Researcher: The target is integration host factor subunit beta, with this sequence: MTITKADLVEKVTRLVAPNITKRDVARIVQMLIDEVCQTLRDGNRIEIRGFGVMNTKLRKPKVARNPKTKEPVNIPPRRVPVFKASRLLKKSLMKKGI

The starting binder is: SNKEIFMKVLIIFVLRAIGLALLKLRSRKGMSKKKRKKIQKQADQAFKIAEKELKEFEEESNG

Predicted starting complex, target first:
């Protein structure tokens, strides 16, 4: 089950229409996505109250084995995004259970 | 559901972003007083809705 950008835009539009149009909501949502991506690319941290913190982390290089050939494979260092949920979000997920 | 929880948090975030974007628009030169006042009212509404949604989310999560 996937939440899309369009789903978010529709829900926000219902709360702010007619004073703020669906077109304007969609533009702002896209701008936010672009800013998040650029901030992470710059190596910066993003904190969103009630949601969590997004950051990047440098993964160290390692040597693994090709499972078919058994030959060593060098995995280069790489930067990966990481997310840490806020306490509020964690609490609401635990309360809902699964 | 988890979808509902994530959607709620994203809605709050976007509402606050809308308010901030409107305040930035209000600051542009050449805008009439009447138009600035309307934009300010729209921004205030977005922030008010965001705070209401956040408060409800906190109460549901705590209670």
């Amino acid at each position: 089950m996937t939440i899309t950008k369009a789903d978010l835009v529709e829900k926000v539009t219902r709360l702010v229409a007619p004073n703020i149009t669906k077109r304007d909501v969609a533009r702002i949502v896209q701008m936010l996505i672009d800013e998040v991506c650029q901030t992470l690319r710059d190596g910066n941290r993003i904190e969103i109250r009630g949601f969590g913190v997004m950051n990047t982390k440098l993964r160290k290089p390692k040597v693994a084995r090709n499972p078919k050939t058994k030959e060593p494979v060098n995995i280069p260092p790489r930067r990966v995004p990481v997310f840490k949920a806020s306490r509020l979000l964690k609490k609401s997920l635990m309360k809902k259970g699964i | 559901s988890n979808k509902e929880i994530f959607m709620k948090v994203l809605i709050i975030f976007v509402l606050r972003a809308i308010g901030l974007a409107l305040l930035k628009l209000r600051s542009r030169k050449g805008m009439s007083k009447k138009k600035r006042k309307k934009i300010q009212k729209q921004a205030d509404q977005a922030f008010k809705i965001a705070e209401k949604e956040l408060k409800e989310f906190e109460e549901e999560s705590n209670g």

Modeller: Every structure and binding outcome discussed here is computed rather than measured.

Researcher: The first design is Ser61Ala. Binder Ser61, in the second helix, rests against target Ser92. What does alanine do there?

Modeller: It gives a better predicted binder, which becomes the current lead. Ala61 still meets Ser92, and binder Phe6 gains a contact with target Leu93. Alanine favors a helix more than serine does, so it may steady this end of the binder.

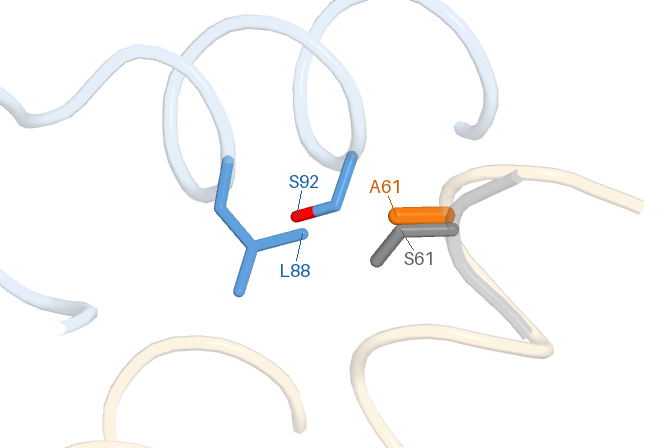
Ser61Ala beside target Leu88 and Ser92, with the old side chain in gray, the new one in orange and target residues in blue. Only one of the repeated predictions is pictured each time, with dashes for its possible hydrogen bonds; a bond that most other predictions lack is treated as absent in the text.

Researcher: In the binder's first helix, Ile11 lies against target Lys11 and Val12. How does Ile11Thr fare?

Modeller: Predicted binding is improved, and the substitution is kept. Thr11 touches the same two residues, while binder Asn2 loses its contact with target Leu93. Threonine retains a branched shape, and its hydroxyl may better suit a spot beside a charged lysine.

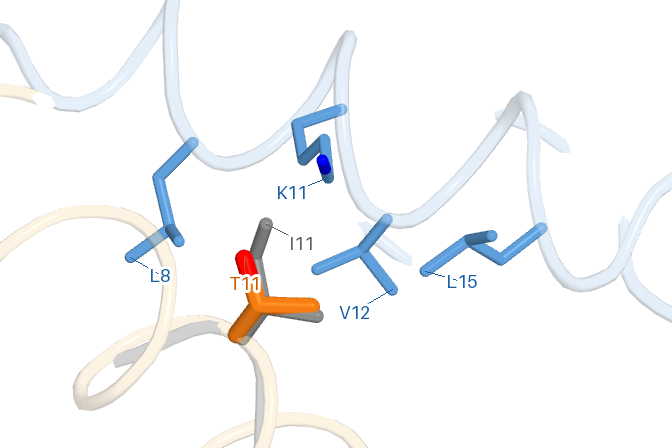
Ile11Thr with target Leu8, Lys11, Val12 and Leu15.

Researcher: What about Glu58Ile, in the second helix, where the glutamate leans on target Leu88?

Modeller: That design underperforms in silico and is set aside. Ile58 still touches Leu88, and binder Asn2 regains target Leu93, so the contacts do not explain the decline. The position may be exposed enough to prefer a charged side chain.

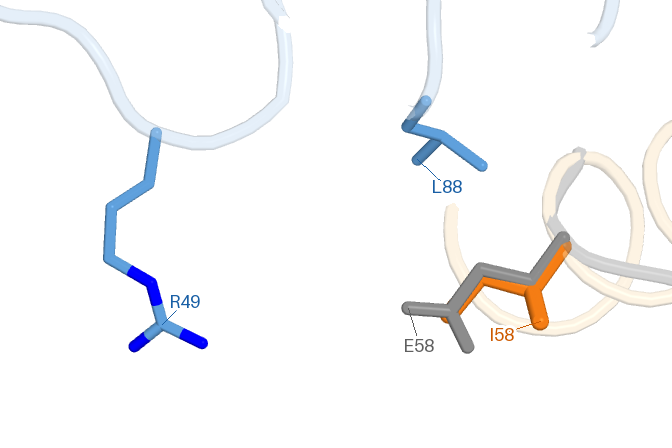
Glu58Ile with target Arg49 and Leu88.

Researcher: Binder Val9, in the first helix, touches Phe51 on a target strand. What happens with Val9Ala?

Modeller: It is expected to help, and joins the current lead. Ala9 still reaches Phe51, binder Asn2 returns to target Leu93, and binder Phe57 picks up target Leu89. A smaller, helix-friendly residue plausibly lets its neighbors settle closer to the target.

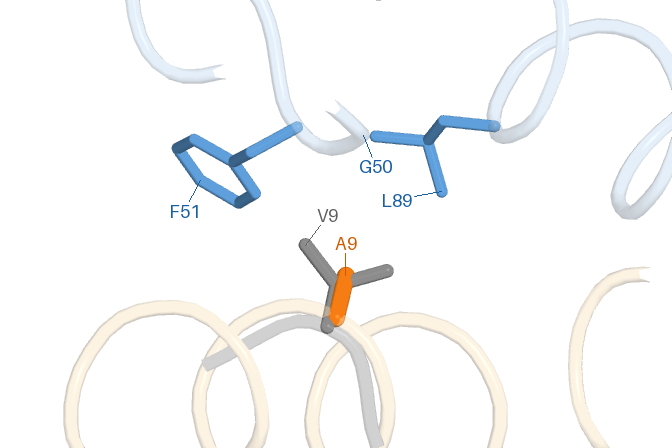
Val9Ala near target Gly50, Phe51 and Leu89.

Researcher: Next is Phe13Thr/Gly63Ser. Phe13, in the first helix, contacts target Leu32 and Ile48, while Gly63, at the binder's tail, makes a backbone hydrogen bond to target Lys95.

Modeller: The pair outperforms the current lead in silico, so both are carried forward. Thr13 keeps only Ile48, and Ser63 preserves the hydrogen bond. Binder Ala17 and Ile18 lose contact with target Leu32 and Val25, respectively. These losses offer no clear reason for the gain, and neither substitution can be credited alone.

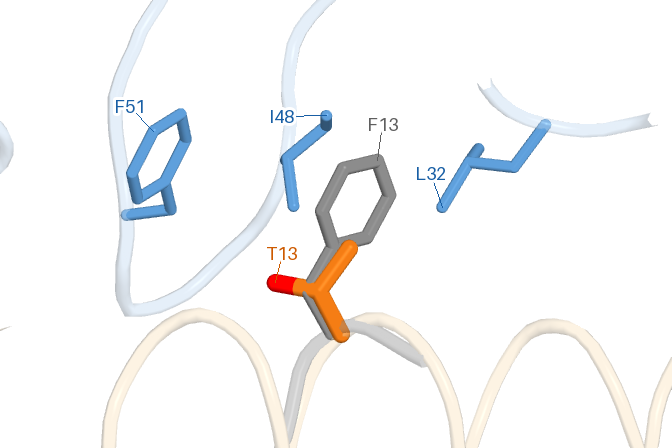
Phe13Thr with target Leu32, Ile48 and Phe51.

Researcher: And Val14Thr/Phe57Leu? Val14, in the first helix, sits among target Leu8, Val12 and Val29. Phe57, in the second, covers target Leu88, Leu89 and Ser92.

Modeller: Predicted binding is reduced, and neither is kept. Thr14 retains only Val12 and Leu57 only Leu88, while binder Glu53 parts from target Leu15. A hydroxyl in a greasy pocket and the removal of a broad ring could each be costly, but this design cannot separate them.

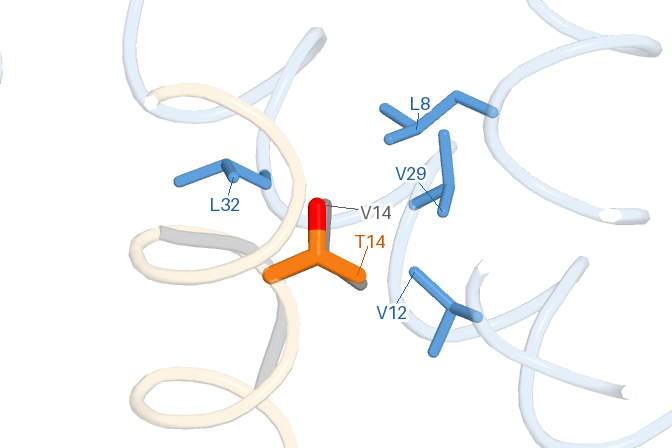
Val14Thr among target Leu8, Val12, Val29 and Leu32.

Researcher: Phe57Tyr adds a hydroxyl to that same ring over target Leu88, Leu89 and Ser92. What follows?

Modeller: It is a poorer predicted binder, so phenylalanine stays. Tyr57 touches Leu88 but neither of the others. Making room for the polar tip probably shifts the ring off this largely nonpolar patch.

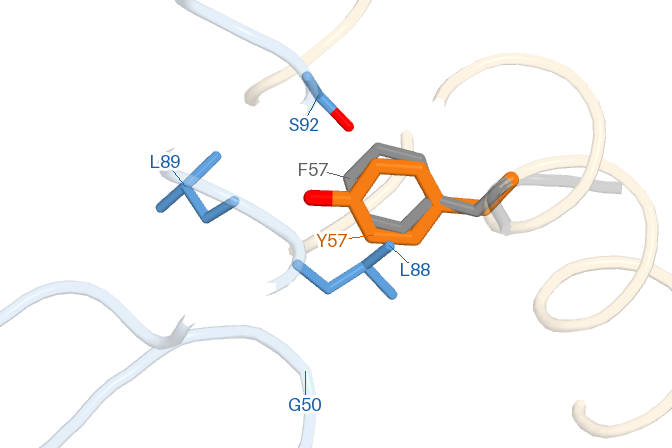
Phe57Tyr with target Gly50, Leu88, Leu89 and Ser92.

Researcher: Binder Met7, in the first helix, reaches target Ile3, Asp7, Leu8 and Lys11. How does Met7Trp compare?

Modeller: It is expected to hurt badly and is dropped. Trp7 holds only Ile3 and Leu8. Binder Phe6 trades target Leu89 and Leu93 for Phe51, and binder Thr11 loses target Val12, although binder Ile18 and Ala21 gain target Val25 and Ile28, respectively. The rigid, bulky ring seems to displace the helix where flexible methionine fits.

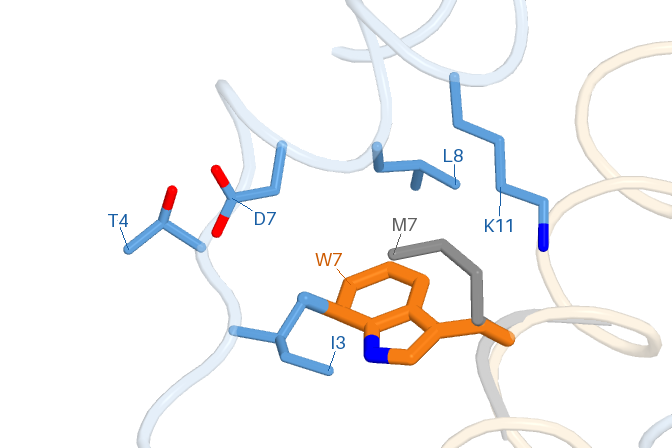
Met7Trp with target Ile3, Asp7, Leu8 and Lys11.

Researcher: Consider Ala17Met/Phe57Tyr. Ala17, in the first helix, just grazes target Ile28, and Phe57 lies on target Leu88, Leu89 and Ser92.

Modeller: This is a much poorer predicted binder, and the current lead stands. Met17 contacts target Ile28 and Leu32, and binder Thr13 also reaches Leu32. Tyr57 keeps Leu88 and hydrogen bonds to the backbone of target Gly50, while binder Ala61 loses target Lys91. The drop exceeds that for Phe57Tyr alone, suggesting that methionine adds a cost in this pairing despite its new contacts.

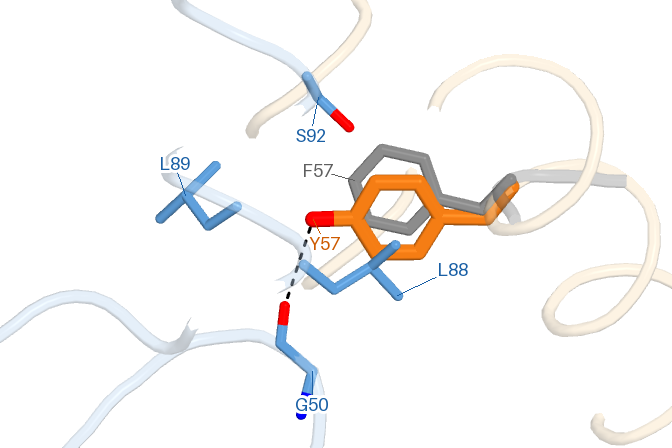
Phe57Tyr near target Gly50, Leu88, Leu89 and Ser92.

Researcher: The binder's own Leu15, in the first helix, rests on target Val12. What does Leu15Phe do?

Modeller: Predicted binding is sharply reduced, so leucine is retained. The binder cannot be placed reliably on the target, which leaves no new contacts to interpret. The ring may simply be too large for the space.

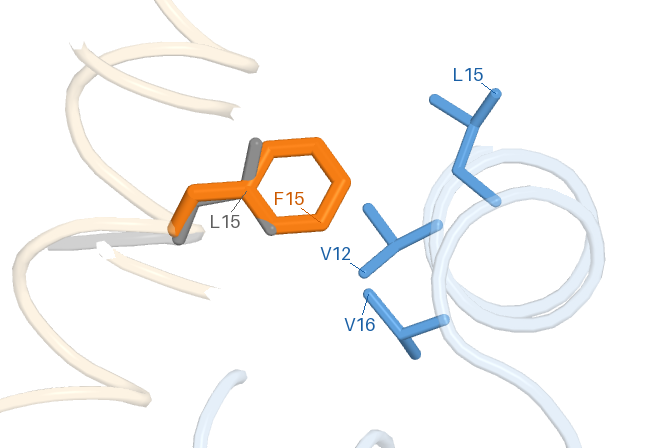
Binder Leu15Phe with target Val12, Leu15 and Val16.

Researcher: Glu60, late in the binder's second helix, only brushes target Lys95. Does Glu60Asp matter?

Modeller: Predicted binding is essentially unchanged, and the current lead stays. Asp60 has no lasting contact with the target. The charge is conserved, and the original contact probably contributes little.

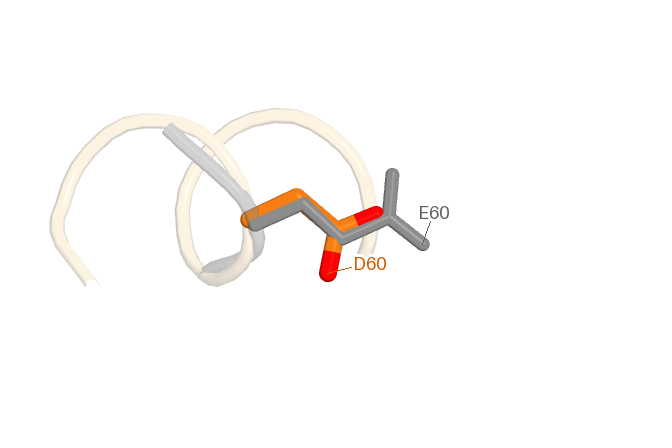
Glu60Asp, with no target residue near enough to be drawn.

Researcher: And Glu51Asp, in the same helix, where the glutamate has no consistent partner on the target?

Modeller: It performs about the same in silico and is not adopted. Asp51 finds no regular partner either, so the shortening probably leaves the interface undisturbed.

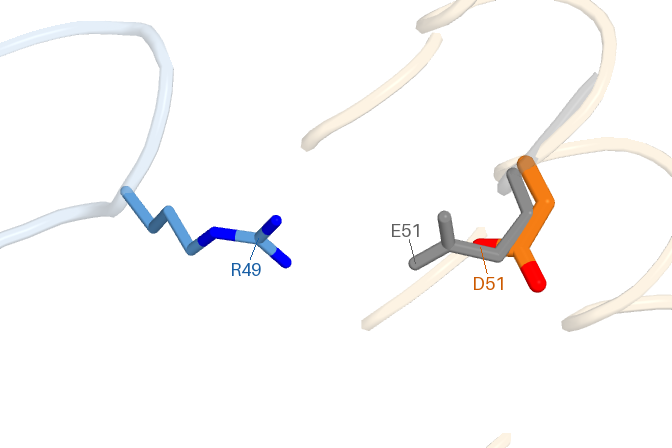
Glu51Asp with target Arg49.

Researcher: Binder Ile18, in the first helix, sits against target Ile28. What comes of Ile18His?

Modeller: It underperforms by a wide margin in silico and is discarded. His18 touches target Ile20, Asp24 and Val25 as well as Ile28, but more neighbors need not mean a better fit. A polar ring in these mostly hydrophobic surroundings may give up water without adequate compensation.

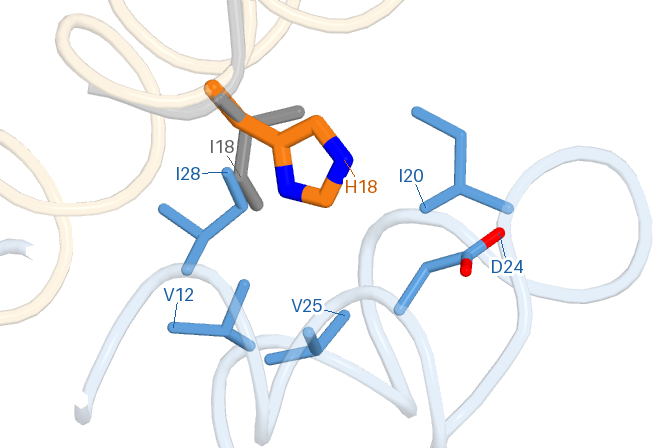
Ile18His among target Ile20, Asp24, Val25 and Ile28.

Researcher: What about Phe57Leu by itself, replacing the ring that spans target Leu88, Leu89 and Ser92?

Modeller: It is expected to hurt and is left out. Leu57 reaches only Leu88, and binder Glu53 again loses target Leu15. Leucine appears too small to cover the patch. This substitution could account for the Val14Thr/Phe57Leu result, so the effect of Val14Thr remains uncertain.

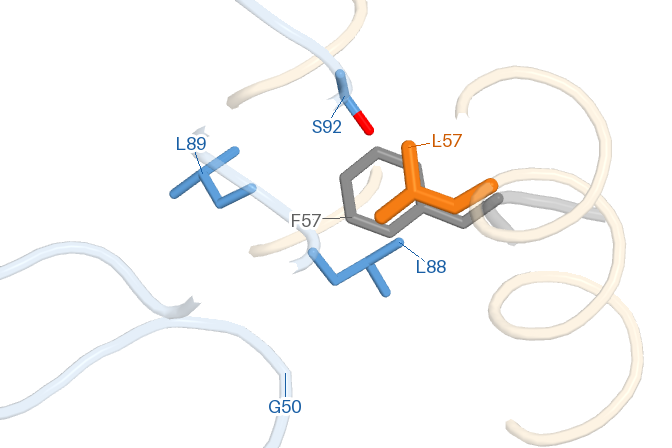
Phe57Leu with target Gly50, Leu88, Leu89 and Ser92.

Researcher: Gln42Leu/Glu60Asp alters the second helix. Gln42 hydrogen bonds to the backbone of Asn19 and touches Ile20, both in a target loop, while Glu60 skims target Lys95. How does it do?

Modeller: It is a comparable predicted binder, and the current lead is retained. Leu42 lies against Asn19 without the hydrogen bond, Asp60 skims Lys95, and binder Gln45 no longer nestles against Asn19. That hydrogen bond seems dispensable, perhaps because water can replace it.

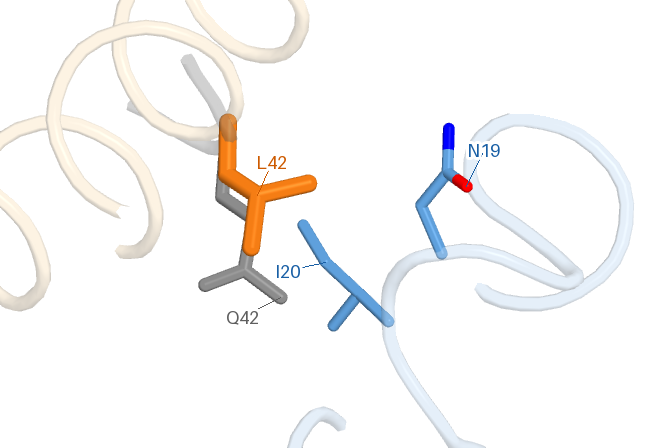
Gln42Leu beside target Asn19 and Ile20.

Researcher: Then Thr13Pro/Gln42Trp. Binder Thr13 meets target Ile48, and Gln42 has those same contacts with target Asn19 and Ile20.

Modeller: Predicted binding is reduced, so neither goes forward. Pro13 keeps Ile48 and Trp42 rests on Asn19, but binder Gln45 and Ile49 lose their packing against target Asn19 and Val16, respectively. Proline may distort the first helix, or tryptophan may crowd the target loop. Either or both could be responsible.

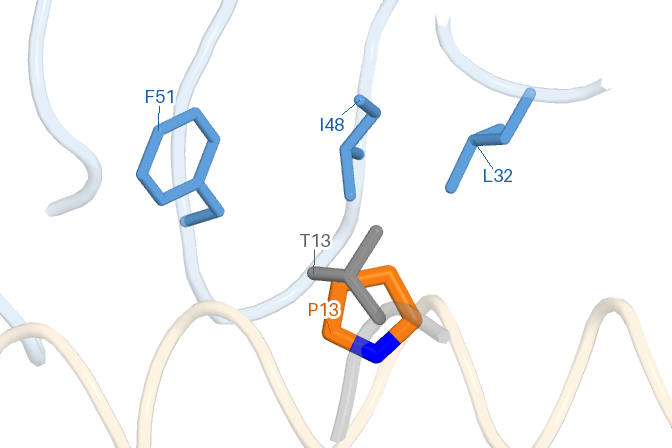
Thr13Pro with target Leu32, Ile48 and Phe51.

Researcher: Early in the binder's first helix, Ile5 touches target Ser92, Leu93 and Lys96. What is the effect of Ile5Val?

Modeller: It is expected to make little difference and is not taken up. Val5 keeps Ser92 and Leu93 but falls short of Lys96, which suggests that the lysine contact is minor.

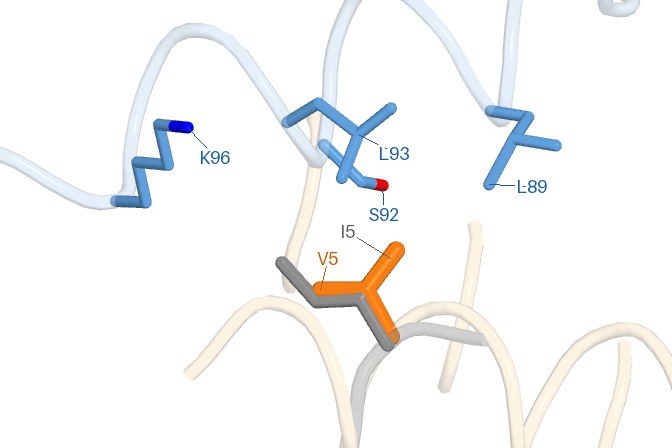
Ile5Val with target Leu89, Ser92, Leu93 and Lys96.

Researcher: Its neighbor Phe6 lies against target Leu89 and Leu93. How about Phe6Met?

Modeller: The design is roughly level with the current lead in silico and does not replace it. Met6 keeps Leu89 and exchanges Leu93 for target Phe51. A flexible hydrophobic chain can apparently fill this space about as well as the ring.

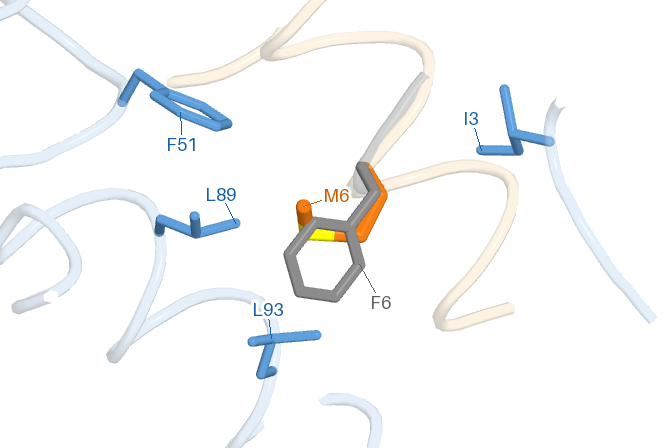
Phe6Met among target Ile3, Phe51, Leu89 and Leu93.

Researcher: And Lys3Ala/Lys8Gln, also in the first helix? Lys3 leans on target Ile3, while Lys8 has no persistent contact with the target.

Modeller: Predicted binding is about the same, so both lysines stay. Ala3 still meets Ile3, and Gln8 only grazes target Lys11. Neither positive charge looks essential, though they are only removed together.

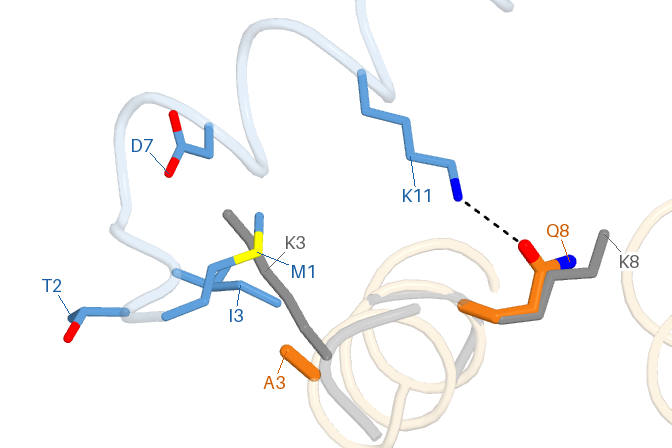
Lys3Ala/Lys8Gln with target Met1, Thr2, Ile3, Asp7 and Lys11.

Researcher: Which design comes out best overall?

Modeller: The one carrying Val9Ala/Ile11Thr/Phe13Thr/Ser61Ala/Gly63Ser. It is a far better predicted binder than the starting design, and its interface is modelled with confidence. Its sequence is: SNKEIFMKALTITVLRAIGLALLKLRSRKGMSKKKRKKIQKQADQAFKIAEKELKEFEEEANS

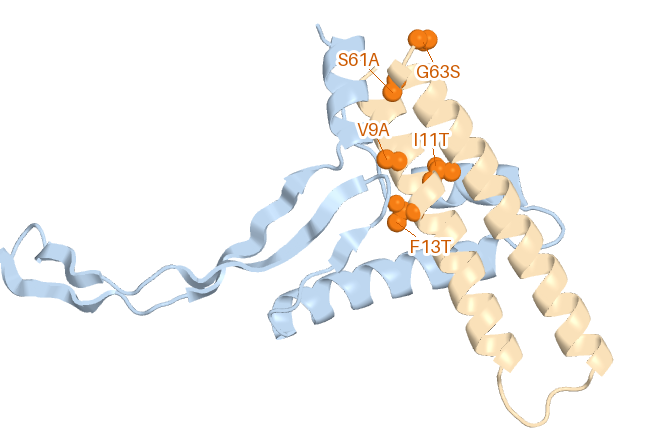
The whole final complex, with the target in pale blue, the binder in pale orange and side chains that differ from the start as orange spheres.

Researcher: So what does this target want from a binder?

Modeller: The predictions favor a hydrophobic face with closely fitted side chains. On the binder's first helix, that means flexible Met7 against target Ile3 and Leu8, and aliphatic Leu10, Val14, Leu15 and Ile18 across target Leu8, Val12, Ile28, Val29 and Phe51. Binder positions 5 and 6 cover the area around target Leu93 and accept valine and methionine, respectively. On the second helix, position 57 prefers phenylalanine to leucine or tyrosine for spanning target Leu88, Leu89 and Ser92.

Around this core, the predictions favor small binder residues: alanine at 9 and 61, threonine at 11, and threonine at 13 when paired with serine at 63. Polar binder residues supply hydrogen bonds at the edges, to target Asn19, Arg49, Lys91 and Lys95, though the one from Gln42 appears replaceable.

The changes to avoid, for predicted binding, are large rings at binder positions 7 and 15, histidine at 18 and isoleucine in place of Glu58. Methionine at 17 and the pairing of proline at 13 with tryptophan at 42 are also suspect. Suitable size and polarity appear to matter more here than touching additional target residues.